# Side-chain swaps in a minibinder against a YolD-like protein

The target is a YolD-like family protein from Niallia, possibly a single domain of it: MRSLELDEDKWNDIDVLIHEAMEYNQLLKYSLYNNGYINTLIGRTVYIDYLNNQLRIQDEKDYIHYVSFRKLVDVERA

The starting design is a 67-residue minibinder: RRALAERAERLLRRLRRERLPYEEVVREVRREFEPEVRVRARELPGGRAAVTLLDDEGRKLMHSPLQ

The two are predicted to dock like this:
């Protein structure tokens, strides 16, 4: 499923949600596409890199995950 | 592009370490990137800064809150 890459409106809604969550340092639930499966990551975005199309997400164990925009299926409040 | 990303990371790391107030953070970021890169900033709760870098067409390049 590639709705995020094909739906600019949904990406803009996700971008707004991420910006809001970064503002208040809130945890989000990220649905990520990997090899035919959707996995969940709980964390907070600490940096958005629009040049490399990549989020840096710090999980609850403080590990940093580098997540490509193209793998991001959905984002919602945790 | 690569050089811009490296410059941004280096500056933001320094600004976080120095814990500067909002106005000084904004001044430092503008000094580093303007006029070639547009800078937008907003003050966040707790005196933090949210910084967005944009190209000359208004497309976002980077967004980061700073402590």
């Amino acid at each position: 499923m590639r709705s995020l890459e094909l739906d600019e409106d949904k990406w803009n809604d996700i971008d707004v949600l991420i910006h809001e969550a970064m503002e208040y340092n809130q945890l989000l639930k990220y649905s990520l596409y990997n090899n035919g499966y959707i996995n969940t990551l709980i964390g907070r975005t600490v940096y958005i890199d629009y040049l490399n199309n990549q989020l840096r997400i710090q999980d609850e164990k403080d590990y940093i995950h580098y997540v490509s925009f193209r793998k991001l299926v959905d984002v919602e409040r945790a | 592009r690569r050089a811009l990303a490296e410059r941004a990371e280096r500056l933001l790391r320094r600004l976080r370490r120095e814990r500067l107030p909002y106005e000084e953070v904004v001044r430092e970021v503008r000094r580093e990137f303007e006029p070639e890169v547009r800078v937008r900033a907003r003050e966040l709760p707790g005196g933090r800064a949210a910084v967005t870098l944009l190209d000359d067409e208004g497309r976002k390049l980077m967004h980061s809150p700073l402590q």

The site on the target combines a helical face (D15, H19, M22, E23), strand residues (V46, Y47, I48, D49, R56, Y66) and loop residues (N25, Y50, L51, N52). All structures and binding changes here come from computation, with nothing measured. Each mutant carries one swap in the binder and is compared with the template, meaning the best design so far. The first template is the starting design, which has no reliably predicted binding pose.

## L61E

L61E, in the binder's third strand, is predicted to impair binding. It trades a hydrophobic side chain for a negatively charged one. Neither version settles convincingly on the target, so there are no contacts to explain the drop. The template keeps its leucine.

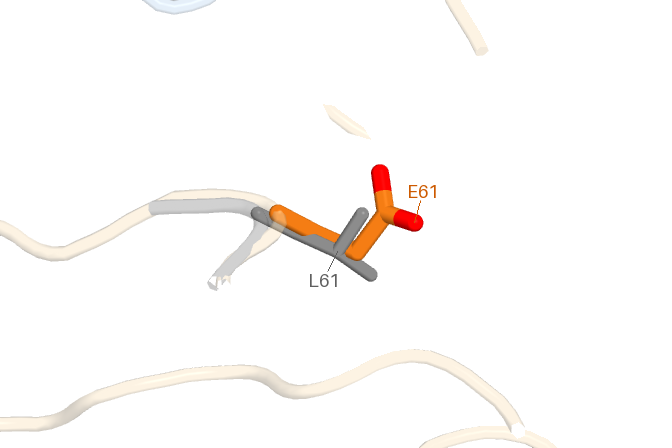
L61E, with the old binder overlaid on the new pose, the old side chain gray and the new one orange; target residues, blue in these close-ups, are too distant to appear. These views use one predicted model apiece and draw its polar contacts as dashes; the description keeps to bonds found in a majority of the models.

## R1K

The calculation is essentially indifferent to R1K, which keeps the positive charge at the binder's N-terminus. The mutant places K1 against the target's L51, but the template has no dependable pose to compare it with. The swap is not kept.

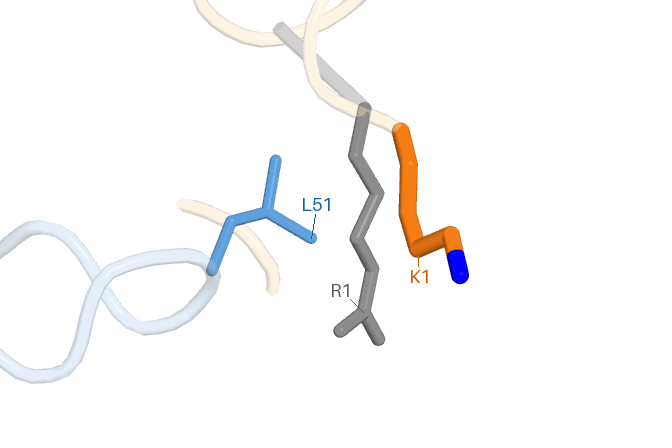
R1K beside the target's L51.

## E9S

E9S, in the binder's first helix, leaves predicted binding about where it was. The small serine hydroxyl forms a hydrogen bond with the target's R56, while the original glutamate's contacts are unknown at this stage. That bond brings no overall advantage, and E9 stays.

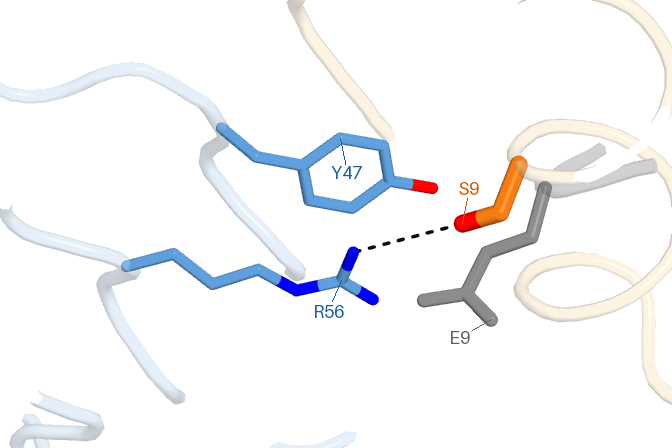
E9S with the target's Y47 and R56.

## V26A

V26A, in the binder's second helix, is favored by the calculation. The design now has a usable pose, yet A26 makes no consistent contact with the target, so contacts do not explain the gain. Alanine suits helices better than β-branched valine does, and it may help indirectly through the binder's own fold. This mutant becomes the template.

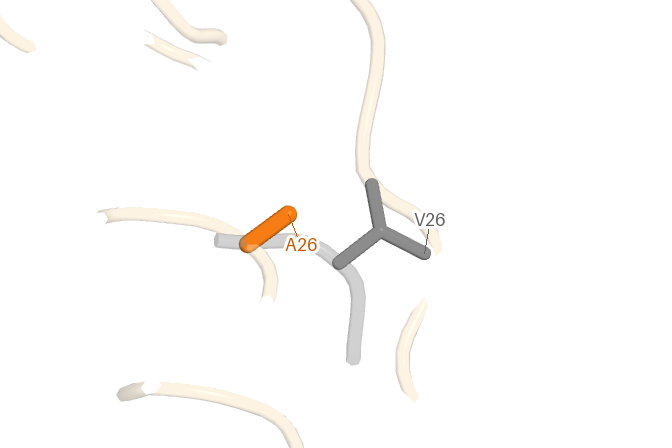
V26A, with no target residue near enough to be shown.

## L61I

On the new template, L61I makes little difference to predicted binding. Leucine and isoleucine both rest against the target's L51, and both form a backbone-to-backbone hydrogen bond with its Y50. Such a bond uses main-chain atoms that either residue can supply, and moving the side-chain branch seems to be tolerated. L61 stays.

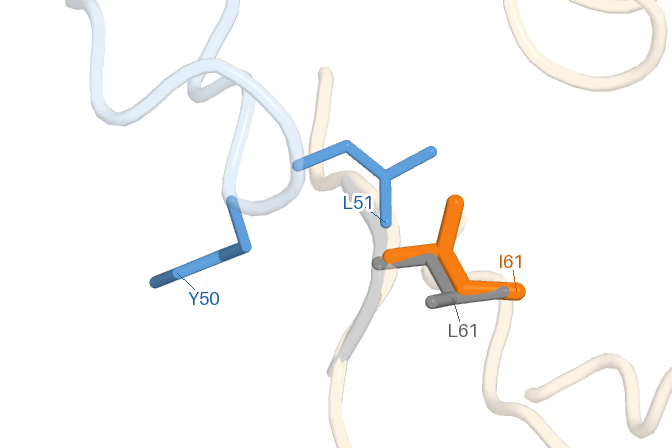
L61I next to the target's Y50 and L51.

## H63L

H63L, further along the binder's third strand, is predicted to impair binding. In the template, H63 nestles against the target's H19, M22 and I48, and its backbone hydrogen-bonds to the backbone of I48. It therefore links the target's helix and strand.

With leucine, the pose becomes uncertain. Leucine could make the same backbone bond, so the likely loss is histidine's flat, polar ring, which may fit this partly polar spot better than a branched hydrocarbon. The template keeps H63.

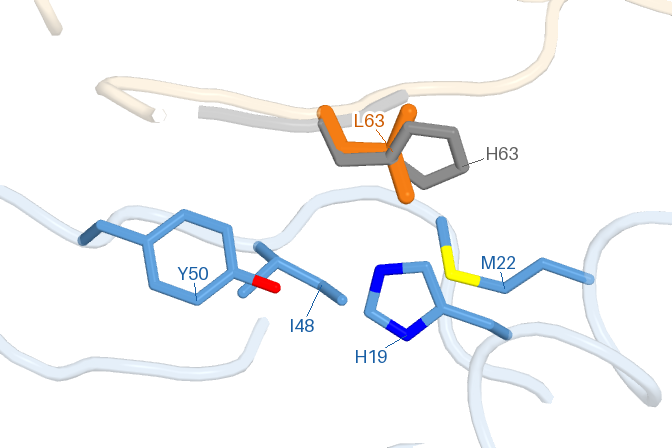
H63L among the target's H19, M22, I48 and Y50.

## L4I

L4I, early in the binder's first helix, is neither favored nor disfavored by the calculation. L4 only grazes the target's L51 in this template, and I4 has no persistent target contact. There is apparently little to lose, and the swap is set aside.

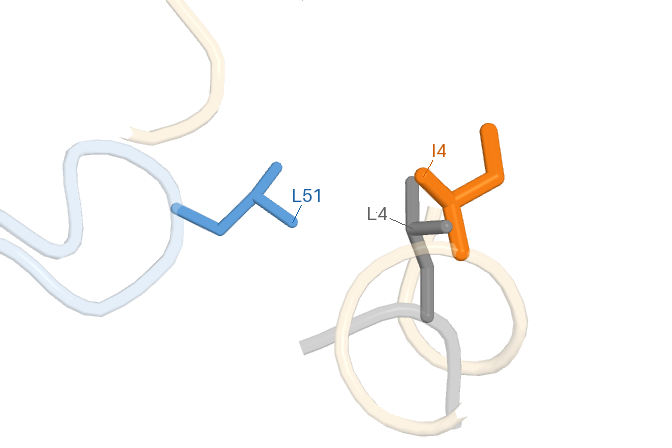
L4I near the target's L51.

## L12M

L12M, also in the first helix, is predicted to improve binding. Where leucine just brushes the target's Y47, methionine packs against it. A longer, flexible, sulfur-containing side chain is a good partner for an aromatic ring, and its extra reach plausibly closes the gap.

Elsewhere on the same helix, A5 now meets the target's L51, and R16 hydrogen-bonds to the backbone of the target's V46. This suggests that the whole helix seats more snugly. The new template carries V26A and L12M.

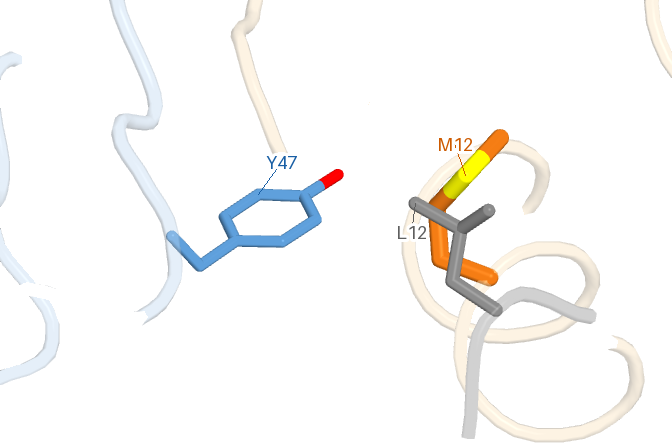
L12M alongside the target's Y47.

## R1F

The calculation disfavors R1F at the binder's N-terminus. In this template R1 lies against the target's L51, whereas F1 hardly reaches it. Arginine and lysine, which were interchangeable earlier, both have flexible hydrocarbon stems that can follow a leucine while the charged tip stays in water. A rigid ring probably cannot adapt as well, despite being more hydrophobic. R1 is retained.

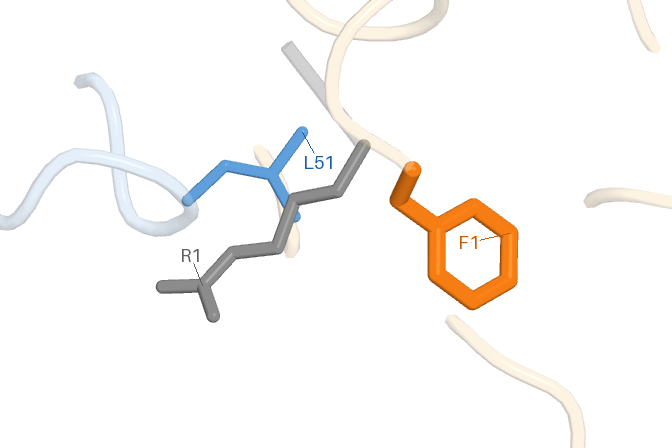
R1F and the target's L51.

## L61F

L61F, in the third strand, is predicted to impair binding severely. Here the template's L61 packs on the target's L51 and makes backbone hydrogen bonds with Y50 and L51. With phenylalanine, no trustworthy pose remains.

Since isoleucine is tolerated, a reasonable inference is that the ring is too bulky for a place where the two main chains must approach closely. The earlier result with glutamate suggests that negative charge is unwelcome too. The template is unchanged.

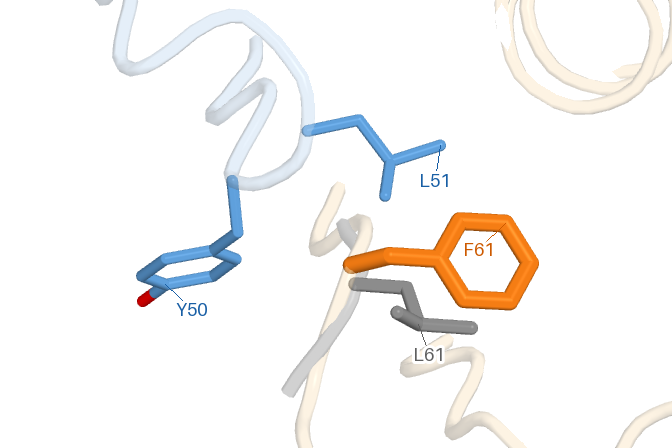
L61F by the target's Y50 and L51.

## R16W

Predicted binding hardly moves with R16W, in the binder's first helix. The arginine's hydrogen bond to the backbone of the target's V46 disappears, and tryptophan finds no lasting contact in its place. That bond therefore seems a minor part of the gain from L12M. The swap is not carried forward.

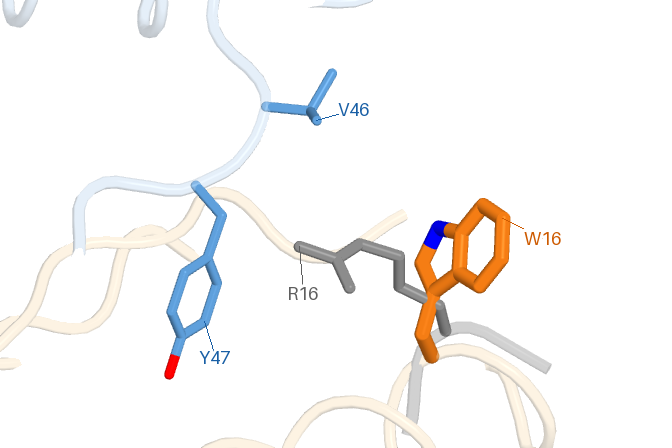
R16W with the target's V46 and Y47.

## P65V

P65V, in the binder's third strand, is strongly favored by the calculation. Proline and valine both pack on the target's M22, so the contacts alone do not account for so large a gain.

Backbone chemistry offers a possible reason. Proline lacks an amide hydrogen and restricts the main chain, while valine readily adopts an extended conformation. Valine may thus make a more regular strand beside the target while still giving M22 a hydrophobic partner. P65V joins V26A and L12M in the template.

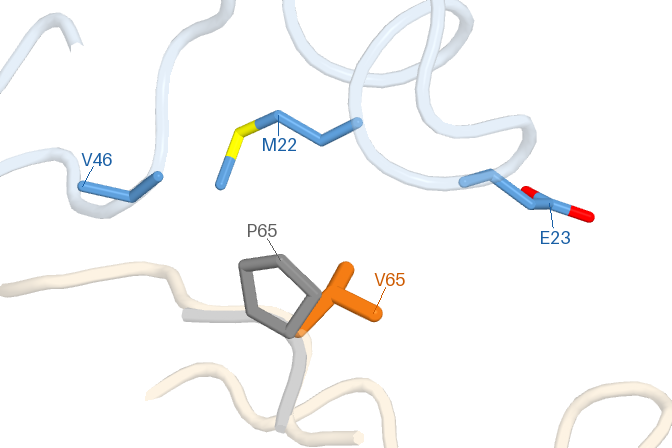
P65V with the target's M22, E23 and V46.

## K60E

K60E, a charge reversal in the loop before the binder's third strand, is roughly neutral in the calculation. K60 forms a salt bridge with the target's D15 and leans on Y50. E60 gives up the bridge and instead hydrogen-bonds to and packs against the target's H19 and Y50.

The binder's E9 also gains a hydrogen bond to the target's Y66, while its L61 loses the backbone bond to L51. The gains and losses appear to cancel, with this polar patch offering partners for either charge. K60 stays.

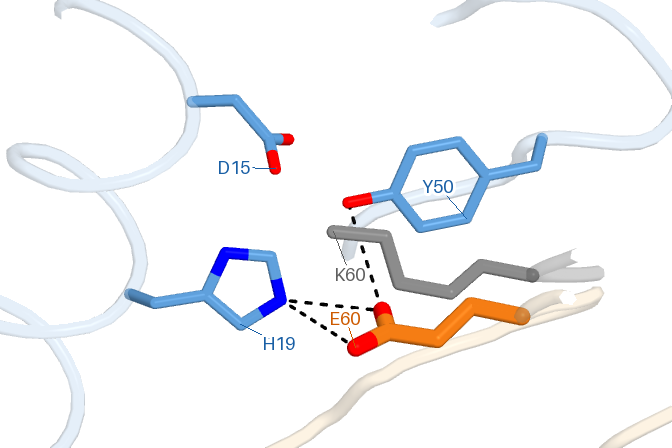
K60E among the target's D15, H19 and Y50.

## L61A

L61A, in the third strand, is predicted to bind about as well as the template. Alanine keeps the backbone hydrogen bond to the target's Y50 and still touches L51, although the backbone bond to L51 is gone.

With alanine and isoleucine accepted, and phenylalanine and glutamate disfavored, this position probably needs a modest nonpolar side chain that lets the backbones meet. The comparisons do come from different templates. Leucine is kept.

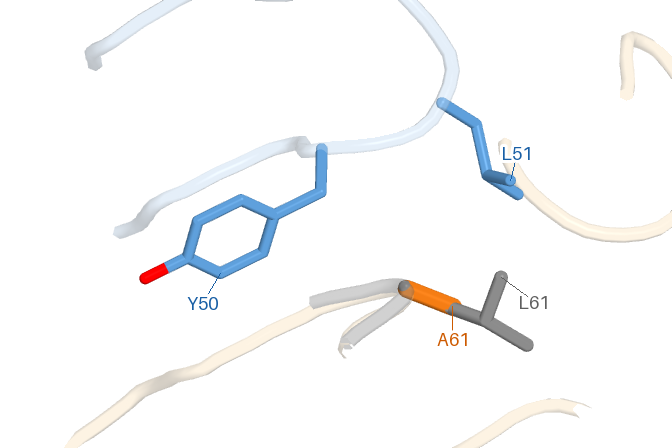
L61A against the target's Y50 and L51.

## L4W

The calculation heavily disfavors L4W, in the binder's first helix. L4 now packs on the target's L51, and W4 does too, but other contacts suffer. The binder's A5 and L61 both lose touch with L51, and E9 loses its backbone hydrogen bond to the target's Y47.

Given that similarly sized isoleucine was harmless, the large indole probably wedges the helix away and crowds out the other residues around L51. The template keeps L4.

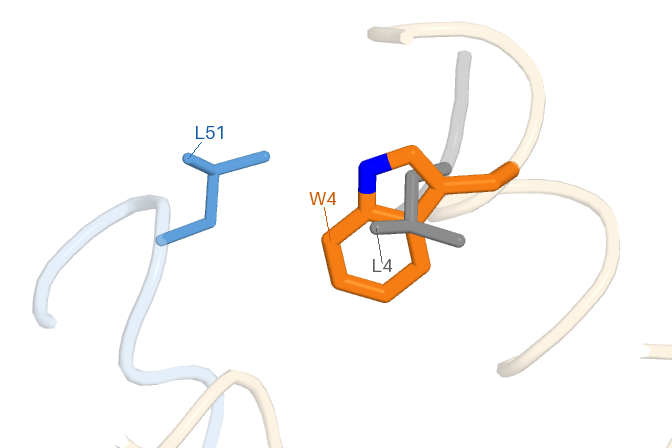
L4W at the target's L51.

## E9M

E9M, in the first helix, produces no clear change in predicted binding. Methionine preserves the backbone hydrogen bond to the target's Y47 and the packing on R56, but cannot form glutamate's salt bridge with R56. Serine was also neutral here, so the negative charge seems dispensable, perhaps because water competes for the ion pair. E9 remains.

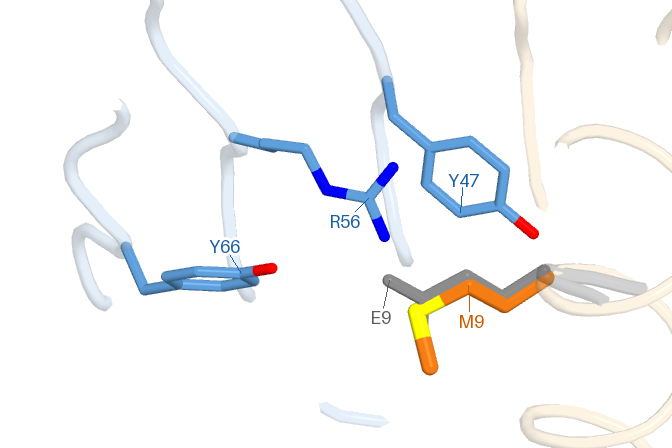
E9M with the target's Y47, R56 and Y66.

## R16Y

R16Y, in the first helix, comes out level with the template in the calculation. By now R16 only skims the target's V46, and Y16 makes no stable contact. The binder's R13 ends up near the target's R56, a like-charge pairing with no evident net cost. As with tryptophan, an aromatic ring seems to find nothing to grip here, and the swap is not kept.

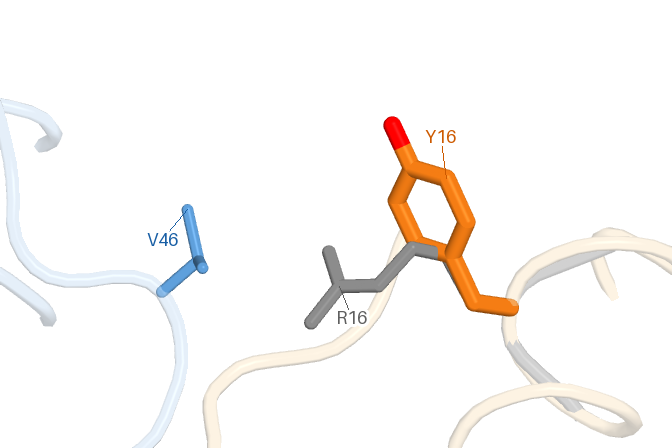
R16Y near the target's V46.

## What the target wants from a binder

The best design carries V26A, L12M and P65V. It has a confidently modelled interface and is predicted to bind far better than the start: RRALAERAERLMRRLRRERLPYEEVAREVRREFEPEVRVRARELPGGRAAVTLLDDEGRKLMHSVLQ

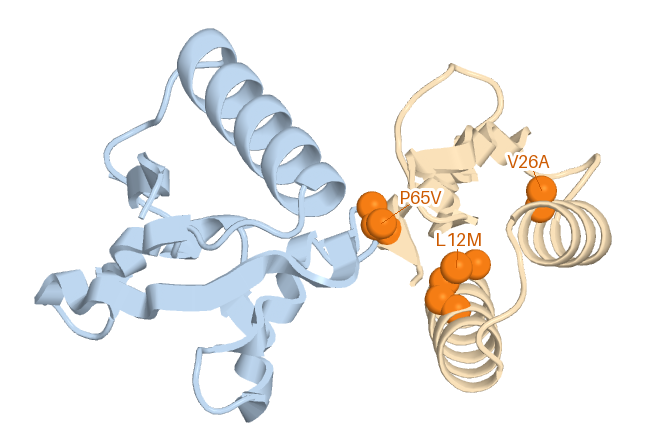
The final complex, with the target pale blue, the binder pale orange and the side chains that differ from the start as orange spheres.

The predictions favor a binder strand running along the target's V46 to L51. L61 and H63 supply backbone-to-backbone hydrogen bonds, M62 and S64 pack on the target's Y47, and S64 hydrogen-bonds to the backbone of V46. Position 61 does best with a small or medium aliphatic residue, and poorly with phenylalanine or glutamate. Histidine is preferred to leucine at 63, where the final design also hydrogen-bonds to the target's H19. At 65, beside the target's M22, valine is much preferred to proline.

The binder's first helix supplies further packing. The calculation favors methionine at 12 to reach the target's Y47. Around the target's L51, it favors a flexible arginine or lysine at 1 and leucine or isoleucine at 4, next to the small A5. Aromatic rings at 1, 4 or 61 are the clearest thing to avoid. Away from the interface, alanine is favored over valine at 26.

Binder positions 9, 16 and 60 look permissive, since each can lose a salt bridge or hydrogen bond at little predicted cost. The binder's R42, L44 and R48 also engage the target's E23, through a salt bridge, packing and a hydrogen bond to its backbone respectively, but their importance is untested.